# A minibinder against a cupin domain

The starting design is a helical, 90-residue minibinder set against a cupin domain-containing protein from Alphaproteobacteria. Its helix 2 lies along the target's strands, the central loop that follows reaches in among them, and helices 3 to 5 hold the flanks. All structures and outcomes here are computed, and none has been measured.

Target: MMIIRADEINDTGPKPQAFDIERATRDNKNYRTVAWSGRYLQVTLMSIPVGGDIGLEMHPETDQFLRLDAGHGRVQMGTAKHRLPFEQTVSNGWCVLVPAGTWHNITNIGTVPMHVYAI

Starting binder: MAYSDEELRELYESSPNPNVARDLFRQARHPGPGSNAQYYREALDALFAAGVSEALYRALEAELKAGAKKYDSDNLAAGAEILRERWRAR

Computed backbone of the complex, before any changes:
Amino acid sequence: MMIIRADEINDTGPKPQAFDIERATRDNKNYRTVAWSGRYLQVTLMSIPVGGDIGLEMHPETDQFLRLDAGHGRVQMGTAKHRLPFEQTVSNGWCVLVPAGTWHNITNIGTVPMHVYAI
Amino acid sequence: MAYSDEELRELYESSPNPNVARDLFRQARHPGPGSNAQYYREALDALFAAGVSEALYRALEAELKAGAKKYDSDNLAAGAEILRERWRAR
Repeated sequence: MMIIRADEINDTGPKPQAFDIERATRDNKNYRTVAWSGRYLQVTLMSIPVGGDIGLEMHPETDQFLRLDAGHGRVQMGTAKHRLPFEQTVSNGWCVLVPAGTWHNITNIGTVPMHVYAI
Repeated sequence: MAYSDEELRELYESSPNPNVARDLFRQARHPGPGSNAQYYREALDALFAAGVSEALYRALEAELKAGAKKYDSDNLAAGAEILRERWRAR
């Protein structure tokens, strides 16, 4: 697993910024990099090692958008922490939409790092 | 909430490692993808290498514990435990 160093974030939010997020996501070597933090959203880039995951979580008041730009994942979601009946395999170009209050995780089930960005 | 957004901003902006401190407080209130135990180990190691005041420690501990309860989050609970370990070992 690549070492994740949160202090390597060049997060200039909330100042205006534009960047090629697809390229940034594919080129990101850190487990988690914050690309930009604003008042209402944060853009993060992730490189998830084989067999790793993004972490089981639930956000009661916010929806979340994730997009894979490389690799293969298994998405699991549900309304209870230990019962995740929604299951979908995803790969490059897929998005994952997580409603508020939904427990979710994405696991790398491929053979290469899974590159994801999240909002 | 025990801390206002302005109080947290003052704490993390005065930290020797303000970007890491900022993200730790943000994840405590708005945990995002990848904020798991591995994230907390690495972020807190970086934070403590730069230096942690008691005021920052107290605020971060409070925010992580509150978030762990609010979200029923094993990841935030792990973050709080790792924070306490690092503080005791400093």

The binder's Asp23 forms a salt bridge with the target's Arg32, and its Pro33 rests against the target's Ile54, Gln64, Leu66 and Ala118. Binder residues 71 to 75 meet the target's Glu57, Pro60 and Lys81. Each variant is built on, and compared with, the best design so far, called the template.

## Helix 2 and the central loop

The first variant changes arginine 22 to threonine, arginine 26 to methionine and serine 73 to tyrosine. Predicted affinity is lower. The arginines donated hydrogen bonds to the target's backbone at Ser37, Gly38 and Leu41, and the serine bonded to its Glu57. Any of these could matter, but the variant has no reliable pose to inspect.

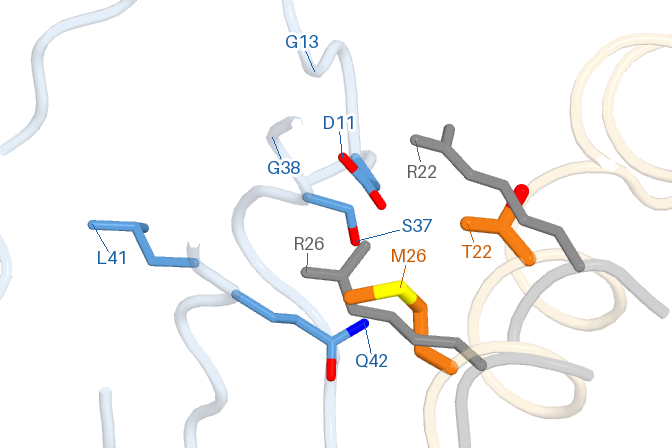
Arginine 26 to methionine and arginine 22 to threonine near the target's Ser37, Gly38 and Leu41, with old side chains gray, new ones orange and target residues blue. Here and below, any dashes link polar atoms that lie close in one sampled model; the text follows the consensus of the predictions, so the two can differ.

Glycine 34 to aspartate, alone, is disfavored by the calculation. The glycine made a backbone hydrogen bond with the target's Ile54, and the variant's placement is uncertain. This loop, as it stands, may lack room for a charged side chain.

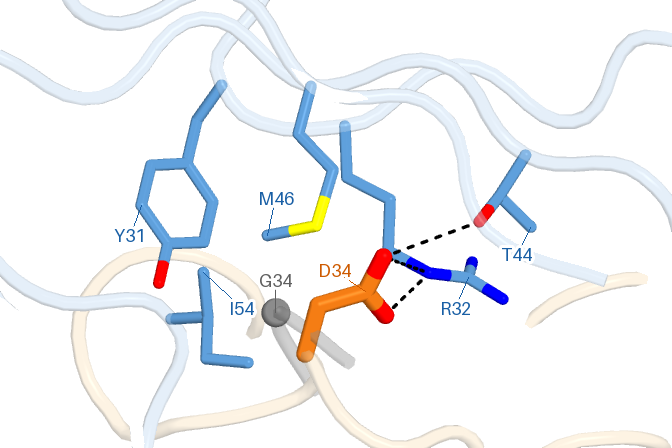
Glycine 34 to aspartate, with the target's Arg32, Met46 and Ile54.

Asparagine 17 to serine, glutamine 38 to tyrosine and alanine 43 to leucine leave predicted affinity about level, so the template stays. Only the new tyrosine finds a steady partner, the target's Tyr31. Gains elsewhere, including a salt bridge to the target's Asp11, may be offset by lost contacts with its Gln42.

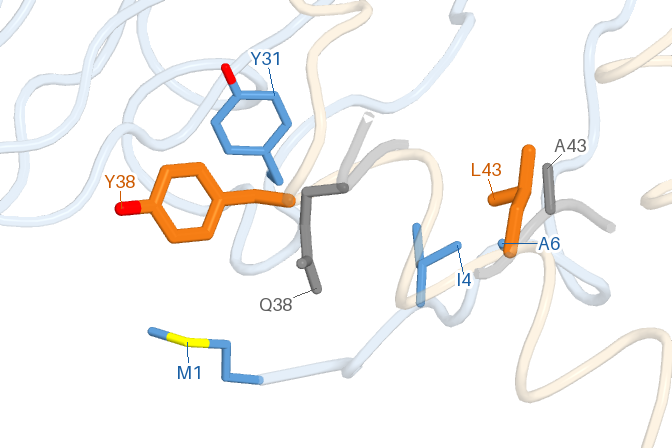
Glutamine 38 to tyrosine and alanine 43 to leucine, with the target's Ile4 and Tyr31.

With proline 31 to histidine and proline 33 to alanine, the binder is predicted to bind more tightly and becomes the template. Both positions keep their backbone hydrogen bonds, to the target's His59 and Arg32 respectively. The histidine adds packing on the target's Glu57, while the alanine trades proline's broad contacts for the target's Met46. Removing two rigid rings may let the loop settle differently.

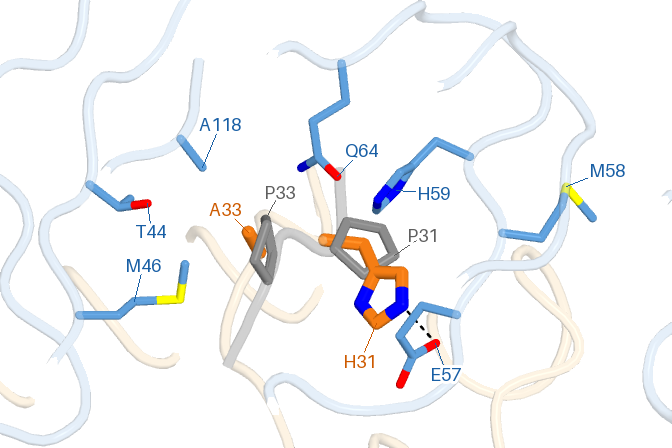
Proline 33 to alanine and proline 31 to histidine, with the target's Met46, Glu57 and His59.

## The flanks around the target's Tyr31 and Glu57

Arginine 26 to leucine with asparagine 36 to aspartate is strongly disfavored by the calculation, which yields no trustworthy pose. Leucine cannot repeat the arginine's hydrogen bond to the target's Ser37. The asparagine bonded to the target's Tyr31 and Asp53, where an aspartate would probably face charge repulsion.

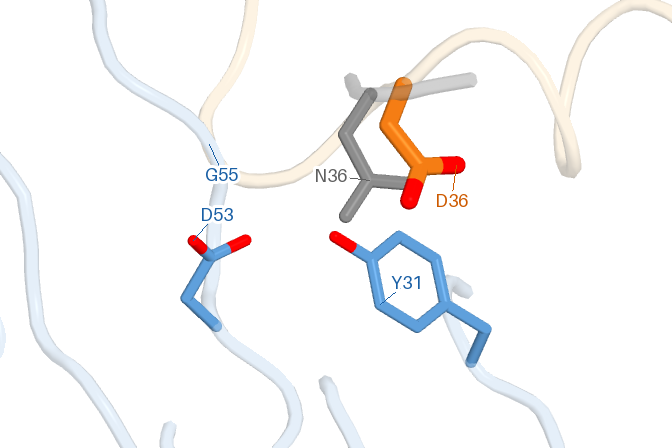
Asparagine 36 to aspartate, with the target's Tyr31 and Asp53.

For glutamate 42 to leucine and tyrosine 71 to histidine, predicted affinity is far lower. The glutamate only grazed the target's Tyr31, whereas the tyrosine lay against its Pro60. Aromatic rings pack well on proline, making the tyrosine the likelier loss, though no dependable pose confirms it.

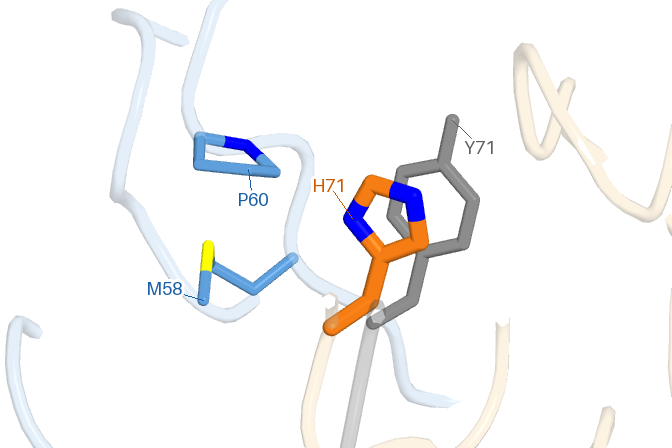
Tyrosine 71 to histidine, with the target's Met58 and Pro60.

Asparagine 75 to serine is predicted to bind more weakly, with its placement unresolved. The binder's amide bonded to both the backbone of the target's Leu56 and its Glu57. A shorter hydroxyl presumably cannot serve both.

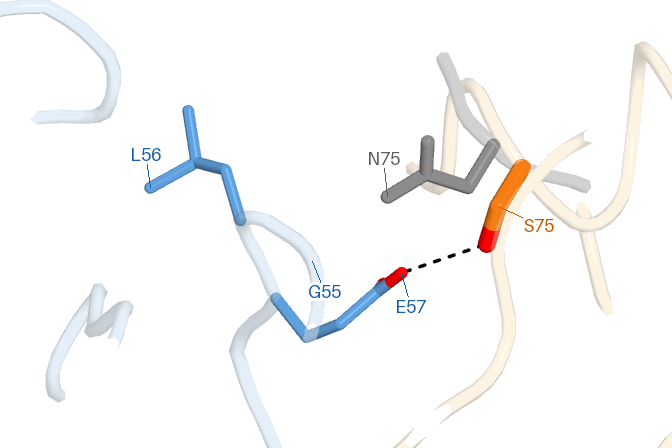
Asparagine 75 to serine, with the target's Leu56 and Glu57.

The next variant combines asparagine 19 to tyrosine, arginine 26 to valine and glycine 34 to leucine. Its predicted affinity is much lower, and it finds no clear pose. Valine forfeits the bond to the target's Ser37, and the other two mutations add bulk where contact was light, possibly crowding the interface.

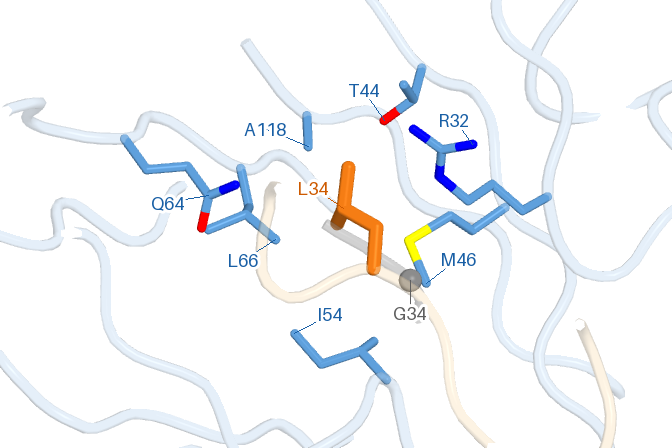
Glycine 34 to leucine, with the target's Arg32, Met46 and Ile54.

Tyrosine 39 to serine, tyrosine 71 to phenylalanine and aspartate 74 to glutamine are heavily disfavored by the calculation. They remove a ring from the target's Tyr31 and Arg32, a hydroxyl near its Pro60, and a salt bridge to its Lys81. Without a credible pose, the costs cannot be separated.

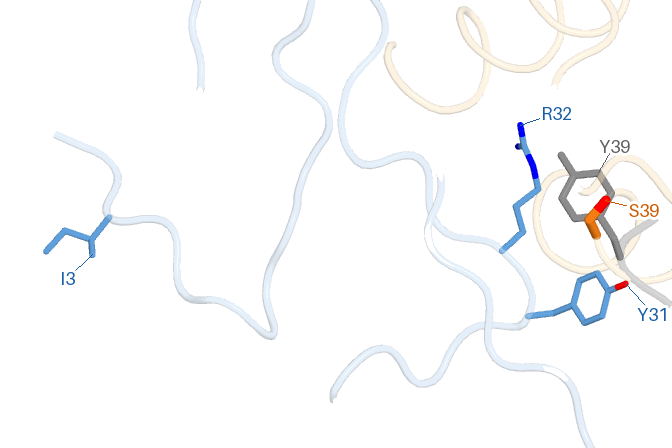
Tyrosine 39 to serine, with the target's Tyr31 and Arg32.

## The central loop and its neighbors

Valine 20 to asparagine, glycine 34 to aspartate and glutamine 38 to valine give higher predicted affinity and are carried forward. The binder's Asp34 hydrogen-bonds to the target's His59, Gln64 and His104, a polar cluster well suited to a carboxylate. Val38 packs on the target's Tyr31, while Asn20 has no steady partner. The same aspartate was disfavored earlier, so context matters: replacing the prolines may have opened its path, though the two accompanying mutations could also contribute.

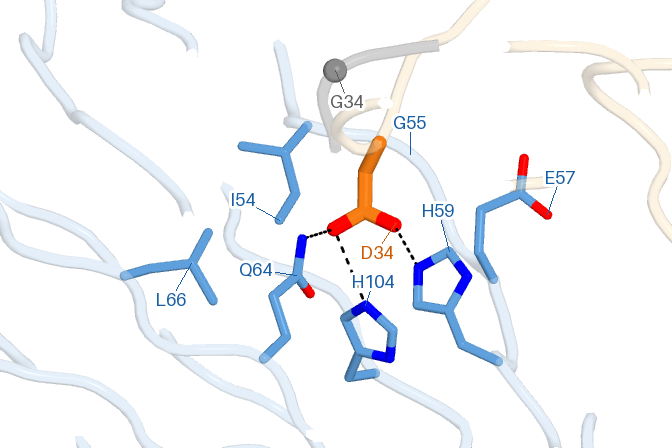
Glycine 34 to aspartate, with the target's His59, Gln64 and His104.

With glycine 32 to tyrosine, valine 38 to tryptophan and asparagine 75 to tyrosine, the binder is predicted to bind far more weakly and has no settled pose. Three large rings may overfill the space beside the target's Arg32, Tyr31 and Glu57, and the binder gives up Asn75's paired hydrogen bonds.

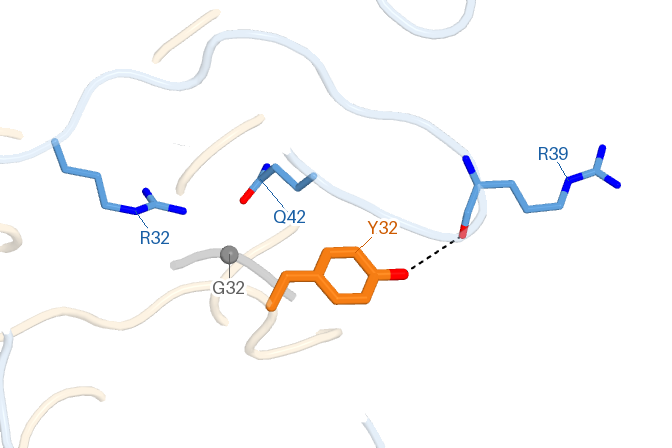
Glycine 32 to tyrosine, with the target's Arg32 and Gln42.

Glutamine 27 to leucine plus alanine 33 to serine is favored by the calculation and becomes the template. Leucine packs on the target's Arg32 where glutamine had hydrogen-bonded. Position 33, previously against the target's Thr44, now supplies a hydrogen bond to that arginine. The pair seems to suit both arginine's hydrocarbon stem and its polar groups.

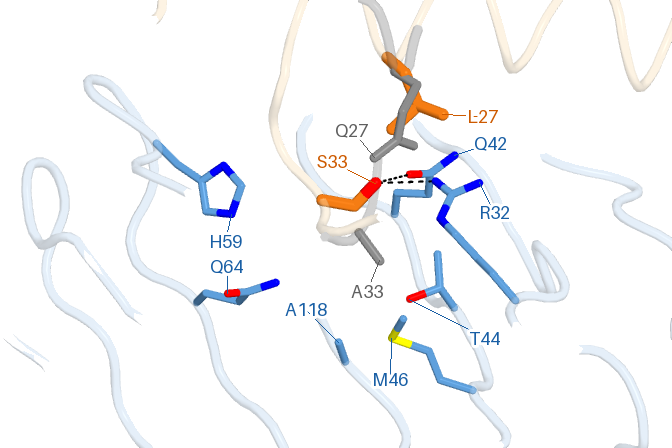
Alanine 33 to serine and glutamine 27 to leucine, with the target's Arg32, Gln42 and Thr44.

## Helix 3 and the edges of the site

Predicted affinity is far lower for tyrosine 39 to tryptophan with aspartate 72 to asparagine, and the pose is unreliable. The larger ring may not fit where tyrosine met the target's Tyr31 and Arg32, and neutral asparagine cannot keep the salt bridge to its Lys81.

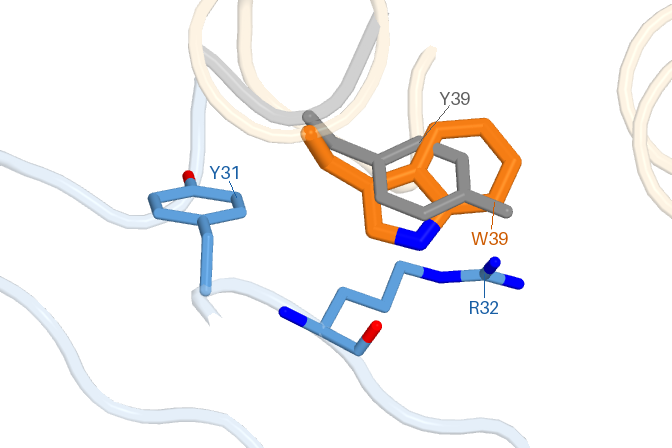
Tyrosine 39 to tryptophan, laid onto the template's pose, with the target's Tyr31 and Arg32.

Tyrosine 71 to methionine and serine 73 to glutamine are predicted to bind much more weakly, with no convincing placement. Methionine offers no flat ring to the target's Pro60, and glutamine may be too long to copy serine's bond to its Glu57.

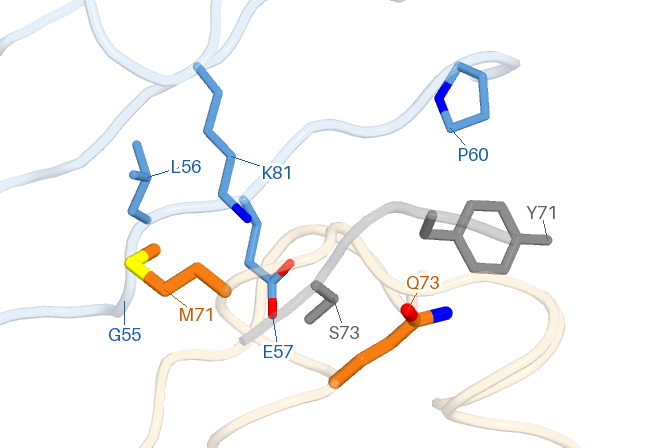
Tyrosine 71 to methionine and serine 73 to glutamine, laid onto the template's pose, with the target's Glu57 and Pro60.

Leucine 44 to phenylalanine lowers predicted affinity. Neither residue steadily touches the target, so contacts offer no explanation, though the ring might disturb the binder's own packing around helix 3.

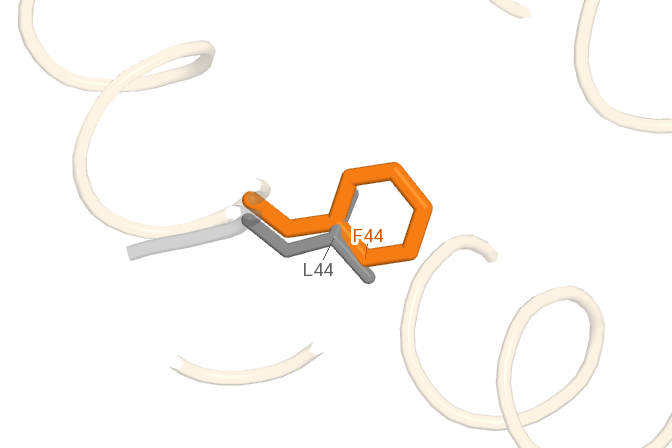
Leucine 44 to phenylalanine, with no target residue close enough to draw.

Arginine 22 to asparagine, arginine 26 to lysine and tyrosine 39 to isoleucine are sharply disfavored by the calculation, leaving the pose undetermined. The binder's Arg26 touched only lightly here, so the likelier costs are Arg22's salt bridge to the target's Asp11 and the ring against its Tyr31 and Arg32.

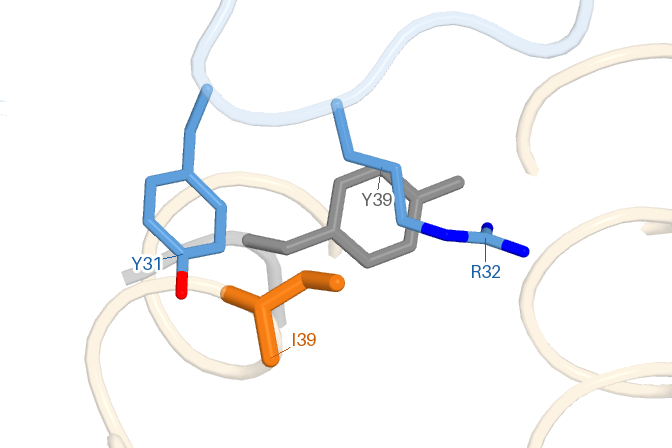
Tyrosine 39 to isoleucine, with the target's Tyr31 and Arg32.

## Around the target's Glu57 and Arg32

Serine 35 to alanine gives higher predicted affinity and joins the template. Both residues merely brush the target's Ile54, Gly55 and Glu57, while the binder's Arg26 gains a bond to the backbone of the target's Gly38. Direct contacts explain little, but shedding an unpaired hydroxyl may help.

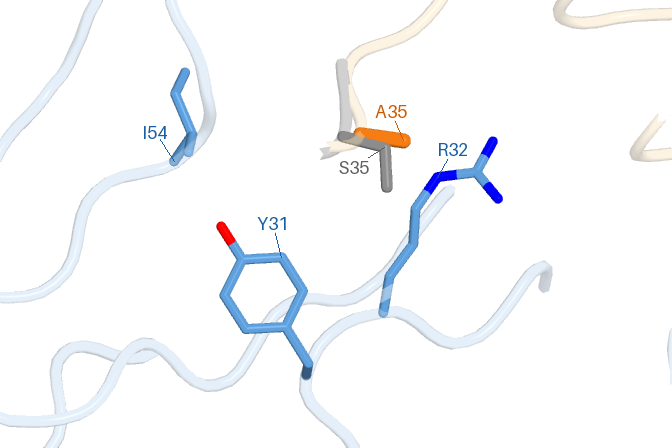
Serine 35 to alanine, with the target's Tyr31, Arg32 and Ile54.

Serine 33 to isoleucine with asparagine 75 to lysine is predicted to bind far more weakly, and no firm pose emerges. Isoleucine lacks the hydroxyl for serine's polar contacts with the target's Arg32 and Gln42. Lysine complements the target's Glu57 in charge, but probably cannot reproduce asparagine's close fit.

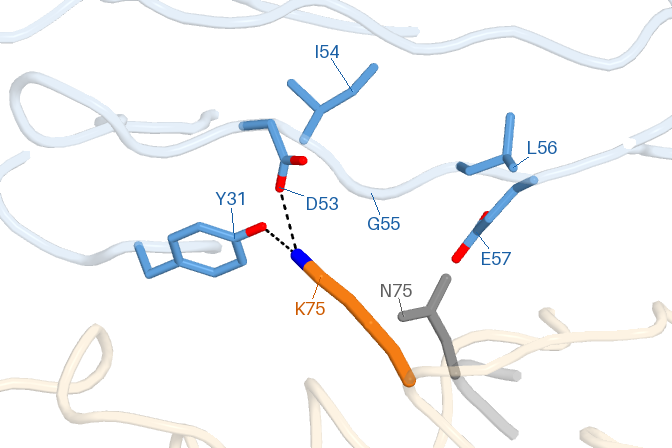
Asparagine 75 to lysine, with the target's Leu56 and Glu57.

Aspartate 23 to glutamate and alanine 66 to arginine leave predicted affinity essentially unchanged and are not kept. Glutamate preserves the contacts with the target's Arg32, Val34 and Gln42, and position 66 has no steady partner either way. Hydrogen bonds from the binder's Arg26 and Tyr39 lapse without evident cost.

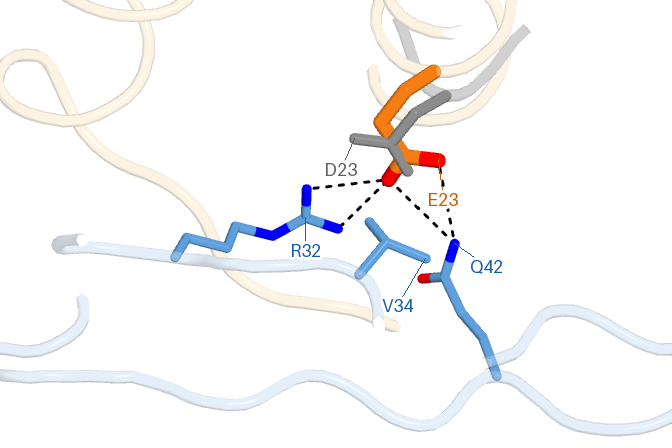
Aspartate 23 to glutamate, with the target's Arg32, Val34 and Gln42.

## The whole interface

The best design is the template completed by serine 35 to alanine, carrying Asn20, Leu27, His31, Ser33, Asp34, Ala35 and Val38. Its predicted affinity is far higher than the starting design's, and its interface is modelled with confidence.

Final binder: MAYSDEELRELYESSPNPNNARDLFRLARHHGSDANAVYYREALDALFAAGVSEALYRALEAELKAGAKKYDSDNLAAGAEILRERWRAR

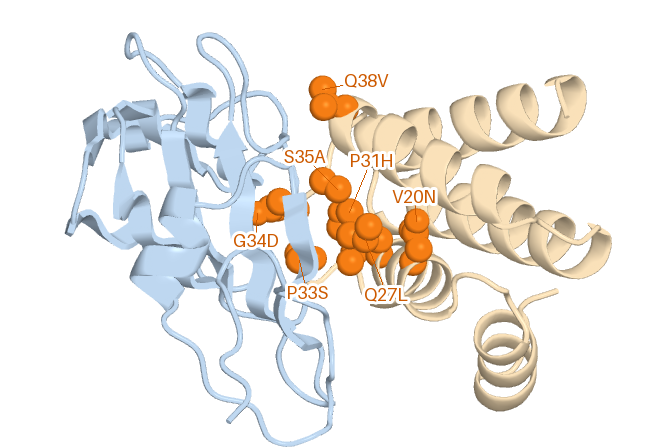
The final complex, with the target pale blue, the binder pale orange and side chains that differ from the start as orange spheres.

The predictions favor a binder that surrounds the target's Arg32 with an acid at 23, leucine at 27, serine at 33 and tyrosine at 39. In the central loop they favor aspartate at 34, facing the target's His59, Gln64 and His104, seen only once the prolines are gone. Beside it, they favor histidine at 31 against the target's Glu57 and alanine at 35.

On the flanks, the favored binder keeps Arg22 and Arg26 toward the target's Asp11 and Gly38, Asn36 and Val38 at its Tyr31, and Tyr71 on its Pro60. Acids at 72 and 74 meet the target's Lys81, and Ser73 and Asn75 meet its Glu57. Most of these preferences come from combined mutations, with Ala35 and Asn75 best isolated. The predictions argue against crowding the central loop with bulky side chains, neutralizing salt bridges, and replacing Tyr39, Tyr71 or Asn75.